# Reshaping a minibinder for a bacterial response regulatory domain

The starting design is a helical minibinder of 93 residues, set against a bacterial response regulatory domain-containing protein.

Target: MAKKIMVVDDDKEITSYLTQLFKDNGYETVEANDGSEAHDIVAKEKPDLITLDLEMPNEWGPRFYRKLTQNPELKKIPIIVISGLPSNQYAIQKAVASLTKPFDRDELLKIVKQTIG

Starting design: SEFLNLVNDILDMARKELAKVFPSKKDAEAWLEEDKKEFGVDKAKPGQKVDPKLLKRLQEAAKVIKAQIAAGQKVSPADVDILFQNIADIVDQ

The predicted pose of the binder on its target:
């Protein structure tokens, strides 16, 4: 079965771009546009990887991560941080990578392939 | 302790900087109190065992955000959450 990537970003242009990029590379995708929505979707869909933006209007990405770590099964899901914040590399200690917007498409795909195949 | 001094410094900075981005100082304080509870910041105690690598990471994150302030840049609630998550990493170890 194809691996599933959850794309979390309030910018629909970014989620549309990442969704198409990942689908073109053989991945299934699910989208969330804020941290509260993302929490429900992650429990239901149990993705193989999450790309996470840190600035979202209703619930900031770090708070979503905090809630995720409270579930032993969900905290194991690898996370790639994709954010414009200068401190983004410190947001999630165990993140697989932290990428600054604008990000390199080929670098992102390489990291995803290395993480989940 | 070095950790508790840093936590208090971060809280003081957060109060000051968040007052600039919320509609009122009262709104900023209410948000901050909720966020402290969410991340368990108030569970930091005297005698807390502190992994030196995690403390250094918190110090480095705080340094980045202090540089933003010195440059006249806004500090967002997401930046405060980043600091609070690093505090939580220490408290929860």
């Amino acid at each position: 079965m194809a691996k599933k990537i959850m794309v979390v970003d309030d910018d629909k242009e970014i989620t549309s771009y990442l969704t198409q990029l990942f689908k073109d590379n053989g991945y299934e995708t699910v989208e969330a546009n804020d941290g509260s929505e993302a929490h429900d979707i992650v429990a239901k869909e149990k993705p193989d990887l999450i790309t996470l933006d840190l600035e979202m209007p209703n619930e900031w990405g770090p708070r979503f991560y905090r809630k995720l770590t409270q579930n032993p099964e969900l905290k194991k899901i690898p996370i790639i941080v994709i954010s414009g914040l200068p401190s983004n590399q410190y947001a999630i200690q165990k993140a697989v990578a932290s990428l600054t917007k604008p990000f390199d498409r080929d670098e992102l795909l390489k990291i995803v392939k290395q993480t989940i195949g | 302790s070095e950790f508790l001094n840093l936590v208090n410094d971060i809280l003081d900075m957060a109060r000051k900087e968040l007052a600039k981005v919320f509609p009122s100082k009262k709104d900023a304080e209410a948000w901050l109190e909720e966020d402290k509870k969410e991340f368990g910041v108030d569970k930091a105690k005297p005698g807390q065992k502190v992994d030196p690598k995690l403390l250094k990471r918190l110090q480095e994150a705080a340094k980045v955000i202090k540089a933003q302030i010195a440059a006249g840049q806004k500090v967002s609630p997401a930046d405060v959450d980043i600091l609070f998550q690093n505090i939580a990493d220490i408290v929860d170890q």

Binder helix 2 brings D35, E38 and F39 to the target patch formed by P62, R63 and R66. Helix 3 runs past target P86, S87, Y90 and Q93, while helix 4 spans both regions and also meets target W60 and Y65. All structures, and all verdicts on whether a swap strengthens, weakens or preserves binding, are computed rather than measured.

## Round 1: F39D

Can the F39D variant out-bind the starting design?

Prediction: No, it falls far short. Binder F39 rests against target P62, R63 and R66, and its backbone hydrogen-bonds to R66. With aspartate, no reliable bound arrangement emerges, plausibly because a small charged group cannot replace the ring's broad surface.

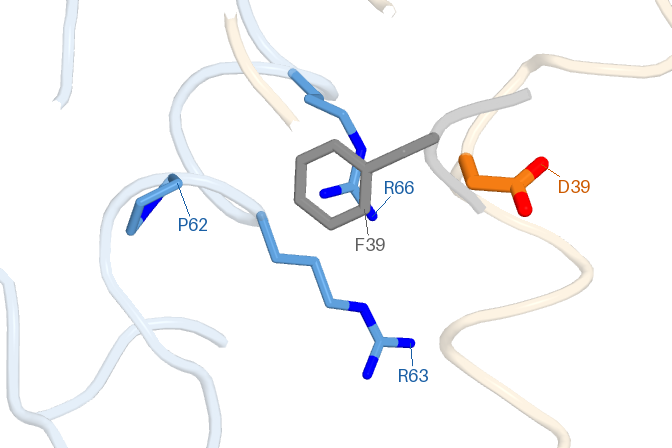
F39D beside target P62, R63 and R66, with the old side chain gray, the new one orange and target residues blue. In every panel, a dashed line is a polar contact in that particular model; the text follows the consensus of the predictions, so the two can differ.

## Round 2: D89S

True or false: D89S would boost the binder's predicted affinity.

Prediction: False; affinity goes down. Binder D89, on helix 4, only grazes target Q93, yet the serine variant cannot be placed on the target with confidence. So faint a contact does not explain the loss.

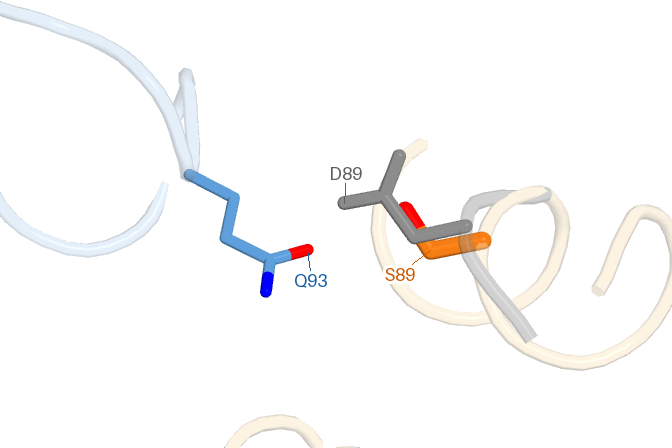
D89S beside target Q93.

## Round 3: D79E

Is D79E an improvement over the running best, still the starting design?

Prediction: Yes, an improvement, and it is carried forward. Binder D79, on helix 4, hydrogen-bonds to target S87. Glutamate keeps that bond and also leans against target L85, so its extra methylene probably adds packing without sacrificing the polar link.

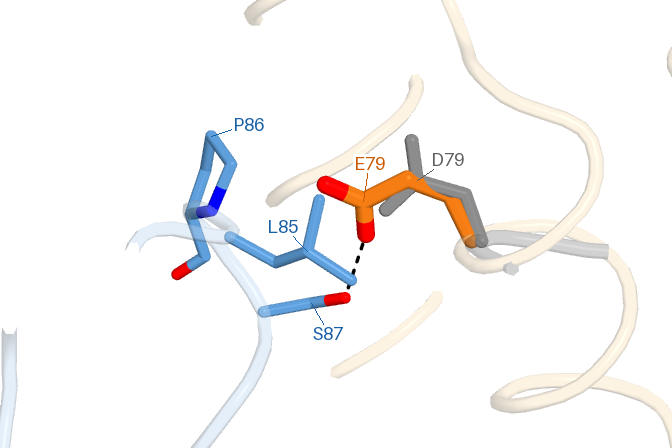
D79E with target L85, P86 and S87.

## Round 4: N86P

How does N86P fare against the running best?

Prediction: It probably underperforms by a wide margin. Binder N86 hydrogen-bonds to the backbone of target Y90, whereas the proline variant yields no dependable complex. Proline cannot donate a hydrogen bond and tends to bend helices, so it may both remove the link and distort helix 4.

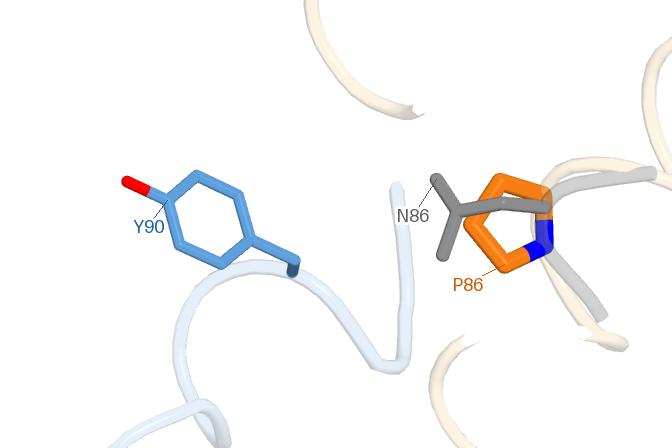
N86P beside target Y90.

## Round 5: F39D

What affinity change is expected from F39D now that the binder carries E79?

Prediction: A decrease. This time binder D39 forms a salt bridge with target R66, but the ring's packing against P62, R63 and R66 is gone. Binder Q85 gains a hydrogen bond to target R66 while leaving Y65, and binder E38 and V64 lose packing on target R63 and Y90, respectively. Charge pairing seems a poor substitute for the ring.

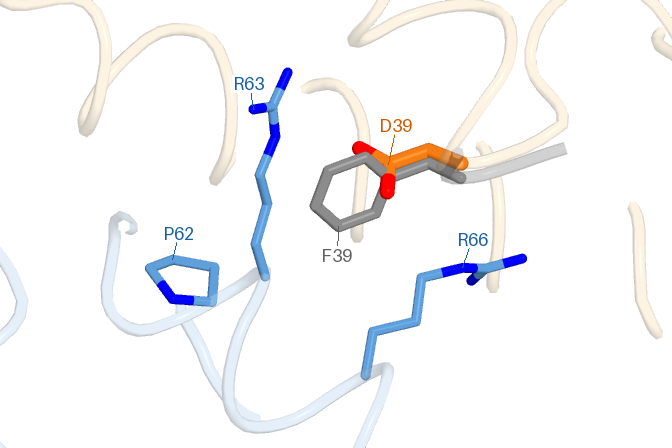
F39D with target P62, R63 and R66.

## Round 6: D35E

Can the D35E variant out-bind the running best?

Prediction: Yes, it can, and the running best becomes D35E+D79E. On helix 2, glutamate preserves aspartate's salt bridge to target R63 and adds packing against it. Binder E34 and E38 also gain salt bridges to that arginine, suggesting that the longer side chain helps an acidic cluster gather around it.

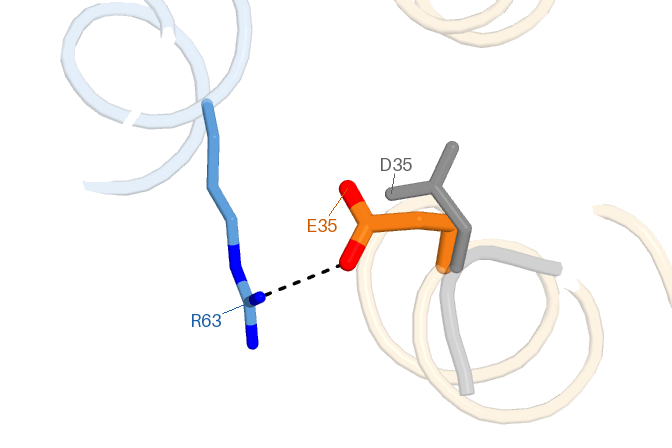
D35E beside target R63.

## Round 7: E38N

True or false: E38N would raise the modelled affinity.

Prediction: False; affinity stays about level, and the binder keeps E38. Asparagine retains the packing on target R63 and the backbone hydrogen bond to R66, but gives up the R63 salt bridge and R66 packing. Binder E34 also loses its bridge to target R63, E35 its packing there, and I65 its contact with target S87. These interactions appear dispensable here.

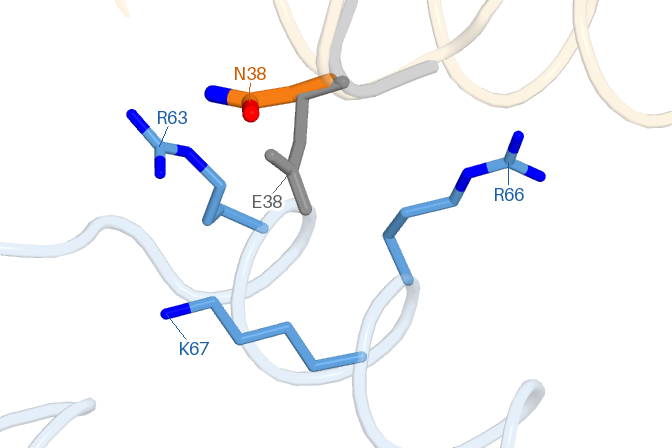
E38N with target R63, R66 and K67.

## Round 8: Q85L

Is Q85L an improvement over the running best?

Prediction: Yes, an improvement, giving D35E+D79E+Q85L. Binder Q85, on helix 4, touches target Y65, while leucine nestles among P62, Y65 and R66. The two rings and the arginine's hydrocarbon stem probably suit a nonpolar side chain better than an amide. Elsewhere, binder R57 gains a hydrogen bond to the backbone of target I92, while binder I65 and I82 part from target S87 and Y90, respectively.

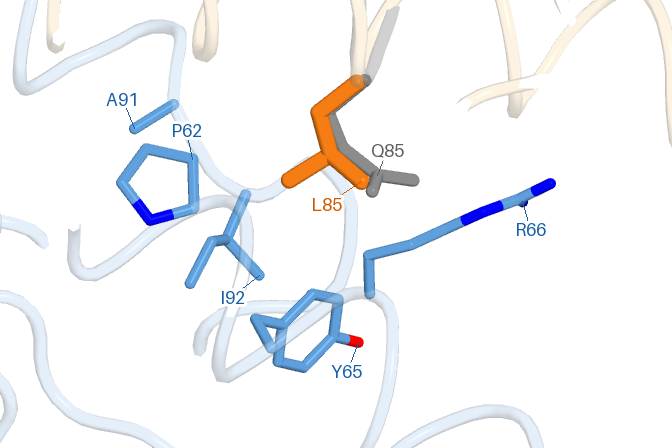
Q85L with target P62, Y65, R66, A91 and I92.

## Round 9: R57Q

How does R57Q compare with the running best?

Prediction: It probably underperforms. From helix 3, binder R57 hydrogen-bonds to the target backbone at Q89, Y90 and I92 and lies against Y90 and Q93. Glutamine touches and hydrogen-bonds to Q93 alone. Binder N86 gains a bond to that same residue, while binder L54 loses contact with it. The shorter amide apparently cannot reproduce arginine's hold on the backbone carbonyls.

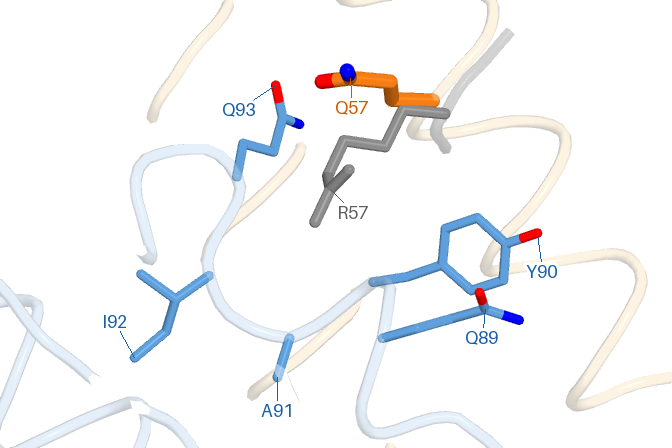
R57Q along target Q89 through Q93.

## Round 10: D81W

What is the expected affinity change for D81W?

Prediction: A large decrease. Binder D81, on helix 4, sits against target P62, and tryptophan extends the contact to W60 and R63. The wider contact does not explain the drop. Perhaps the bulky ring fits awkwardly, or a negative charge near target R63 is missed.

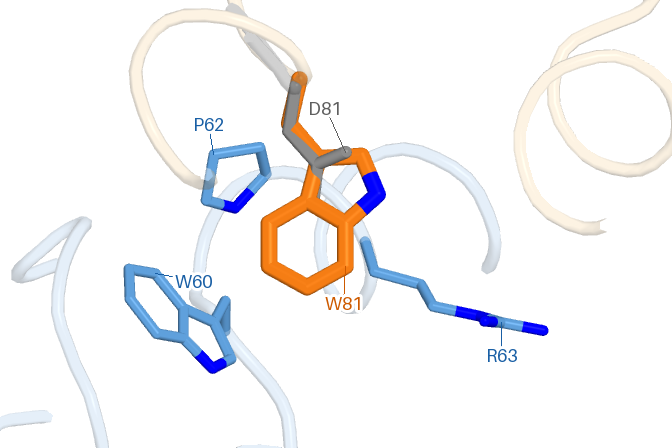
D81W with target W60, P62 and R63.

## Round 11: R57L

Can the R57L variant out-bind the running best?

Prediction: No, it falls short. Leucine still touches target Q93 but loses arginine's packing on Y90 and its bonds to the target backbone. Again, binder N86 gains a bond to target Q93 as binder L54 leaves it. With polar and nonpolar replacements both behind, arginine's long reach and hydrogen-bond donors look important.

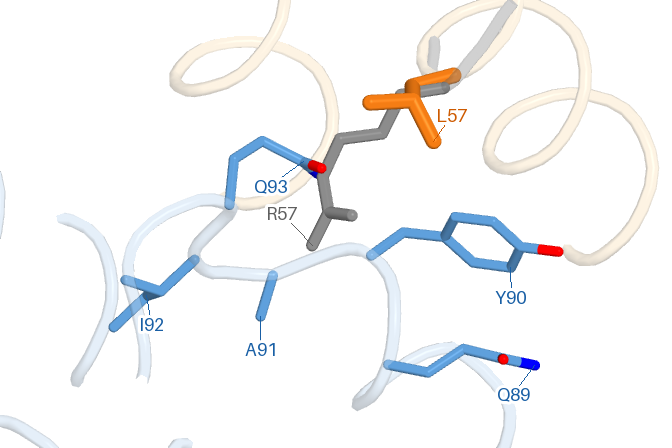
R57L along target Q89 through Q93.

## Round 12: E35W

True or false: E35W would boost the computed affinity.

Prediction: False; affinity goes down. Tryptophan lies against target R63 but cannot keep glutamate's salt bridge. Binder E34 and E38 lose their bridges too, and E38 its packing on that arginine. New packing from binder W31 and a bridge from binder D81, both to target R63, seem too little to replace the acidic cluster.

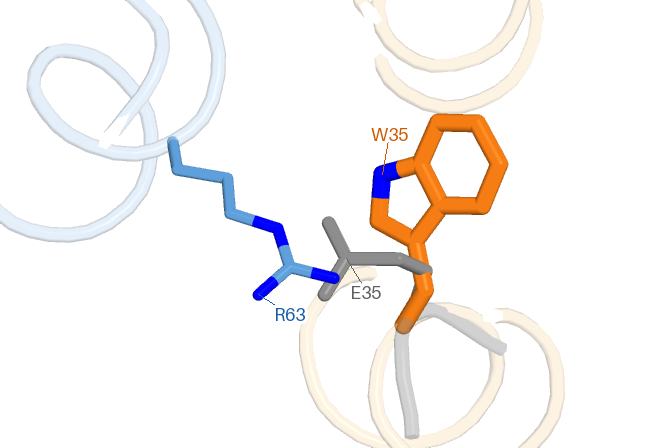
E35W beside target R63.

## Round 13: E60L

Does E60L improve on the running best?

Prediction: No, it is on par, and the binder keeps E60. At this helix 3 position, glutamate and leucine both rest against target Y90, which suggests that the contact depends little on charge.

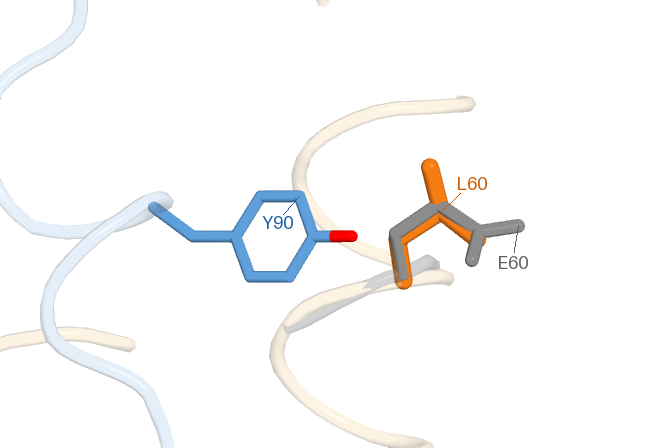
E60L beside target Y90.

## Round 14: D81E

How does D81E measure up to the running best?

Prediction: It probably outperforms it, and the swap is kept. Where binder D81 meets only target P62, glutamate touches W60, P62 and R63 and hydrogen-bonds to the R63 backbone, although binder R57 loses its bond to target I92. Tryptophan reaches the same residues and fares badly, so the gain likely comes from a slender, flexible acid that can accept the backbone bond.

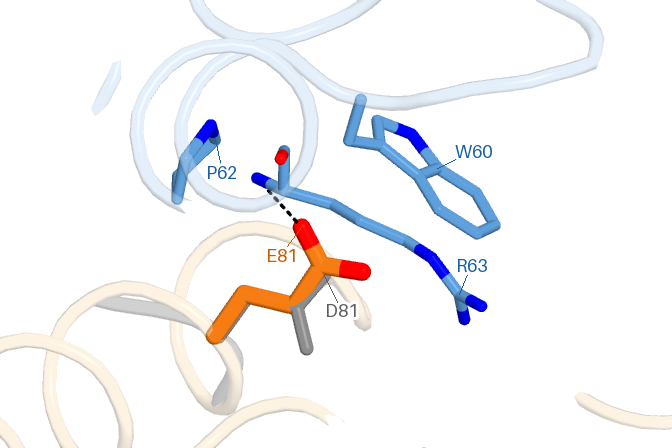
D81E with target W60, P62 and R63.

## Round 15: E60M

What affinity change should we expect from E60M?

Prediction: None to speak of, so binder E60 stays. Methionine takes over glutamate's contact with target Y90, while binder E35 loses its packing on target R63. As with leucine, a greasier side chain seems to offer no advantage here.

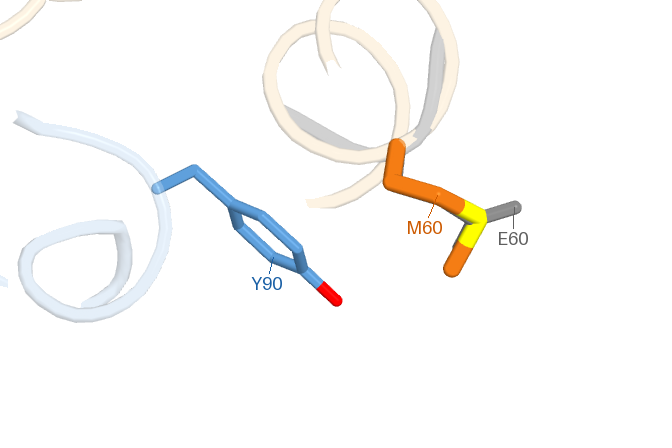
E60M beside target Y90.

## Round 16: A61E

Can the A61E variant out-bind the running best?

Prediction: No, it falls short. On helix 3, alanine and glutamate both touch target Y90, but other contacts shift. Binder I82 trades target S87 for P62, and binder E35 and E81 stop packing against target R63. A larger, charged residue may crowd this spot and displace its surroundings.

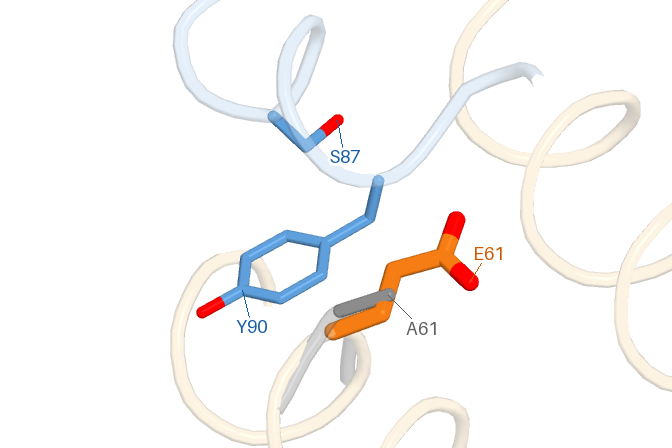
A61E with target S87 and Y90.

## Round 17: I82K

True or false: I82K would raise the predicted affinity.

Prediction: False; affinity drops sharply. Binder I82, on helix 4, sits against target S87 and A91. Lysine touches target L54 and A91, forms a salt bridge with E55 and hydrogen-bonds to S87 and N88. Meanwhile, binder S76 loses its bond to target E55, and binder E35 and Q68 lose packing on target R63 and P86, respectively. Burying a charge probably costs more than the new polar contacts repay.

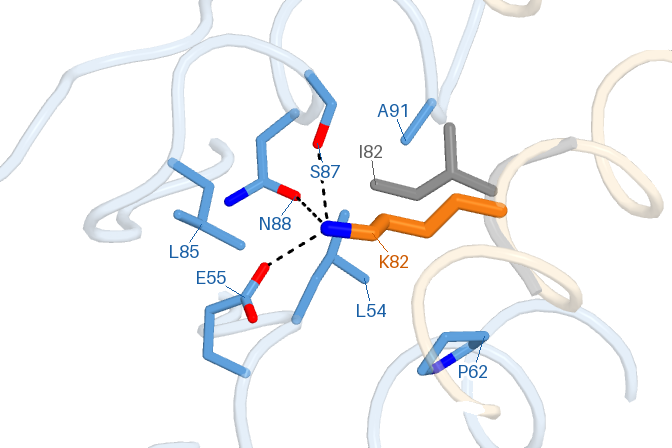
I82K with target L54, E55, S87, N88 and A91.

## What this target wants from a binder

The best design overall is D35E+D79E+D81E+Q85L, predicted to bind far better than the start, with a confidently modelled interface.

Final design: SEFLNLVNDILDMARKELAKVFPSKKDAEAWLEEEKKEFGVDKAKPGQKVDPKLLKRLQEAAKVIKAQIAAGQKVSPAEVEILFLNIADIVDQ

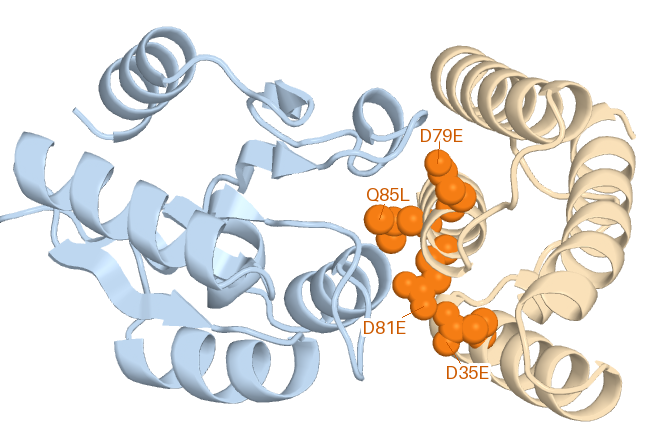
The whole final complex, with the target pale blue, the binder pale orange and the side chains of D35E+D79E+D81E+Q85L as orange spheres.

Around target P62, R63 and R66, the predictions favor nonpolar packing bordered by acids. Binder F39 and L85 supply the packing, while binder E35 pairs with the charge of target R63 and binder E81 bonds to its backbone. Glutamate is preferred to aspartate at both positions, and at binder 79 beside target L85 and S87, probably for its reach.

Along target S87 to Q93, the predictions favor hydrogen-bond donors for the backbone, supplied by binder R57 and N86, together with a small residue at binder 61 and a nonpolar one at 82. They also prefer aspartate to serine at binder 89, for unclear reasons. Binder position 38 tolerates asparagine, and 60 accepts leucine or methionine, without gain.

In the binder, the predictions argue against aspartate at 39, glutamate at 61, lysine at 82, tryptophan at 35 or 81, shorter side chains at 57, and proline at 86. Extra contacts alone are a poor guide: the modelled gains come from modest swaps that keep an existing interaction and extend it.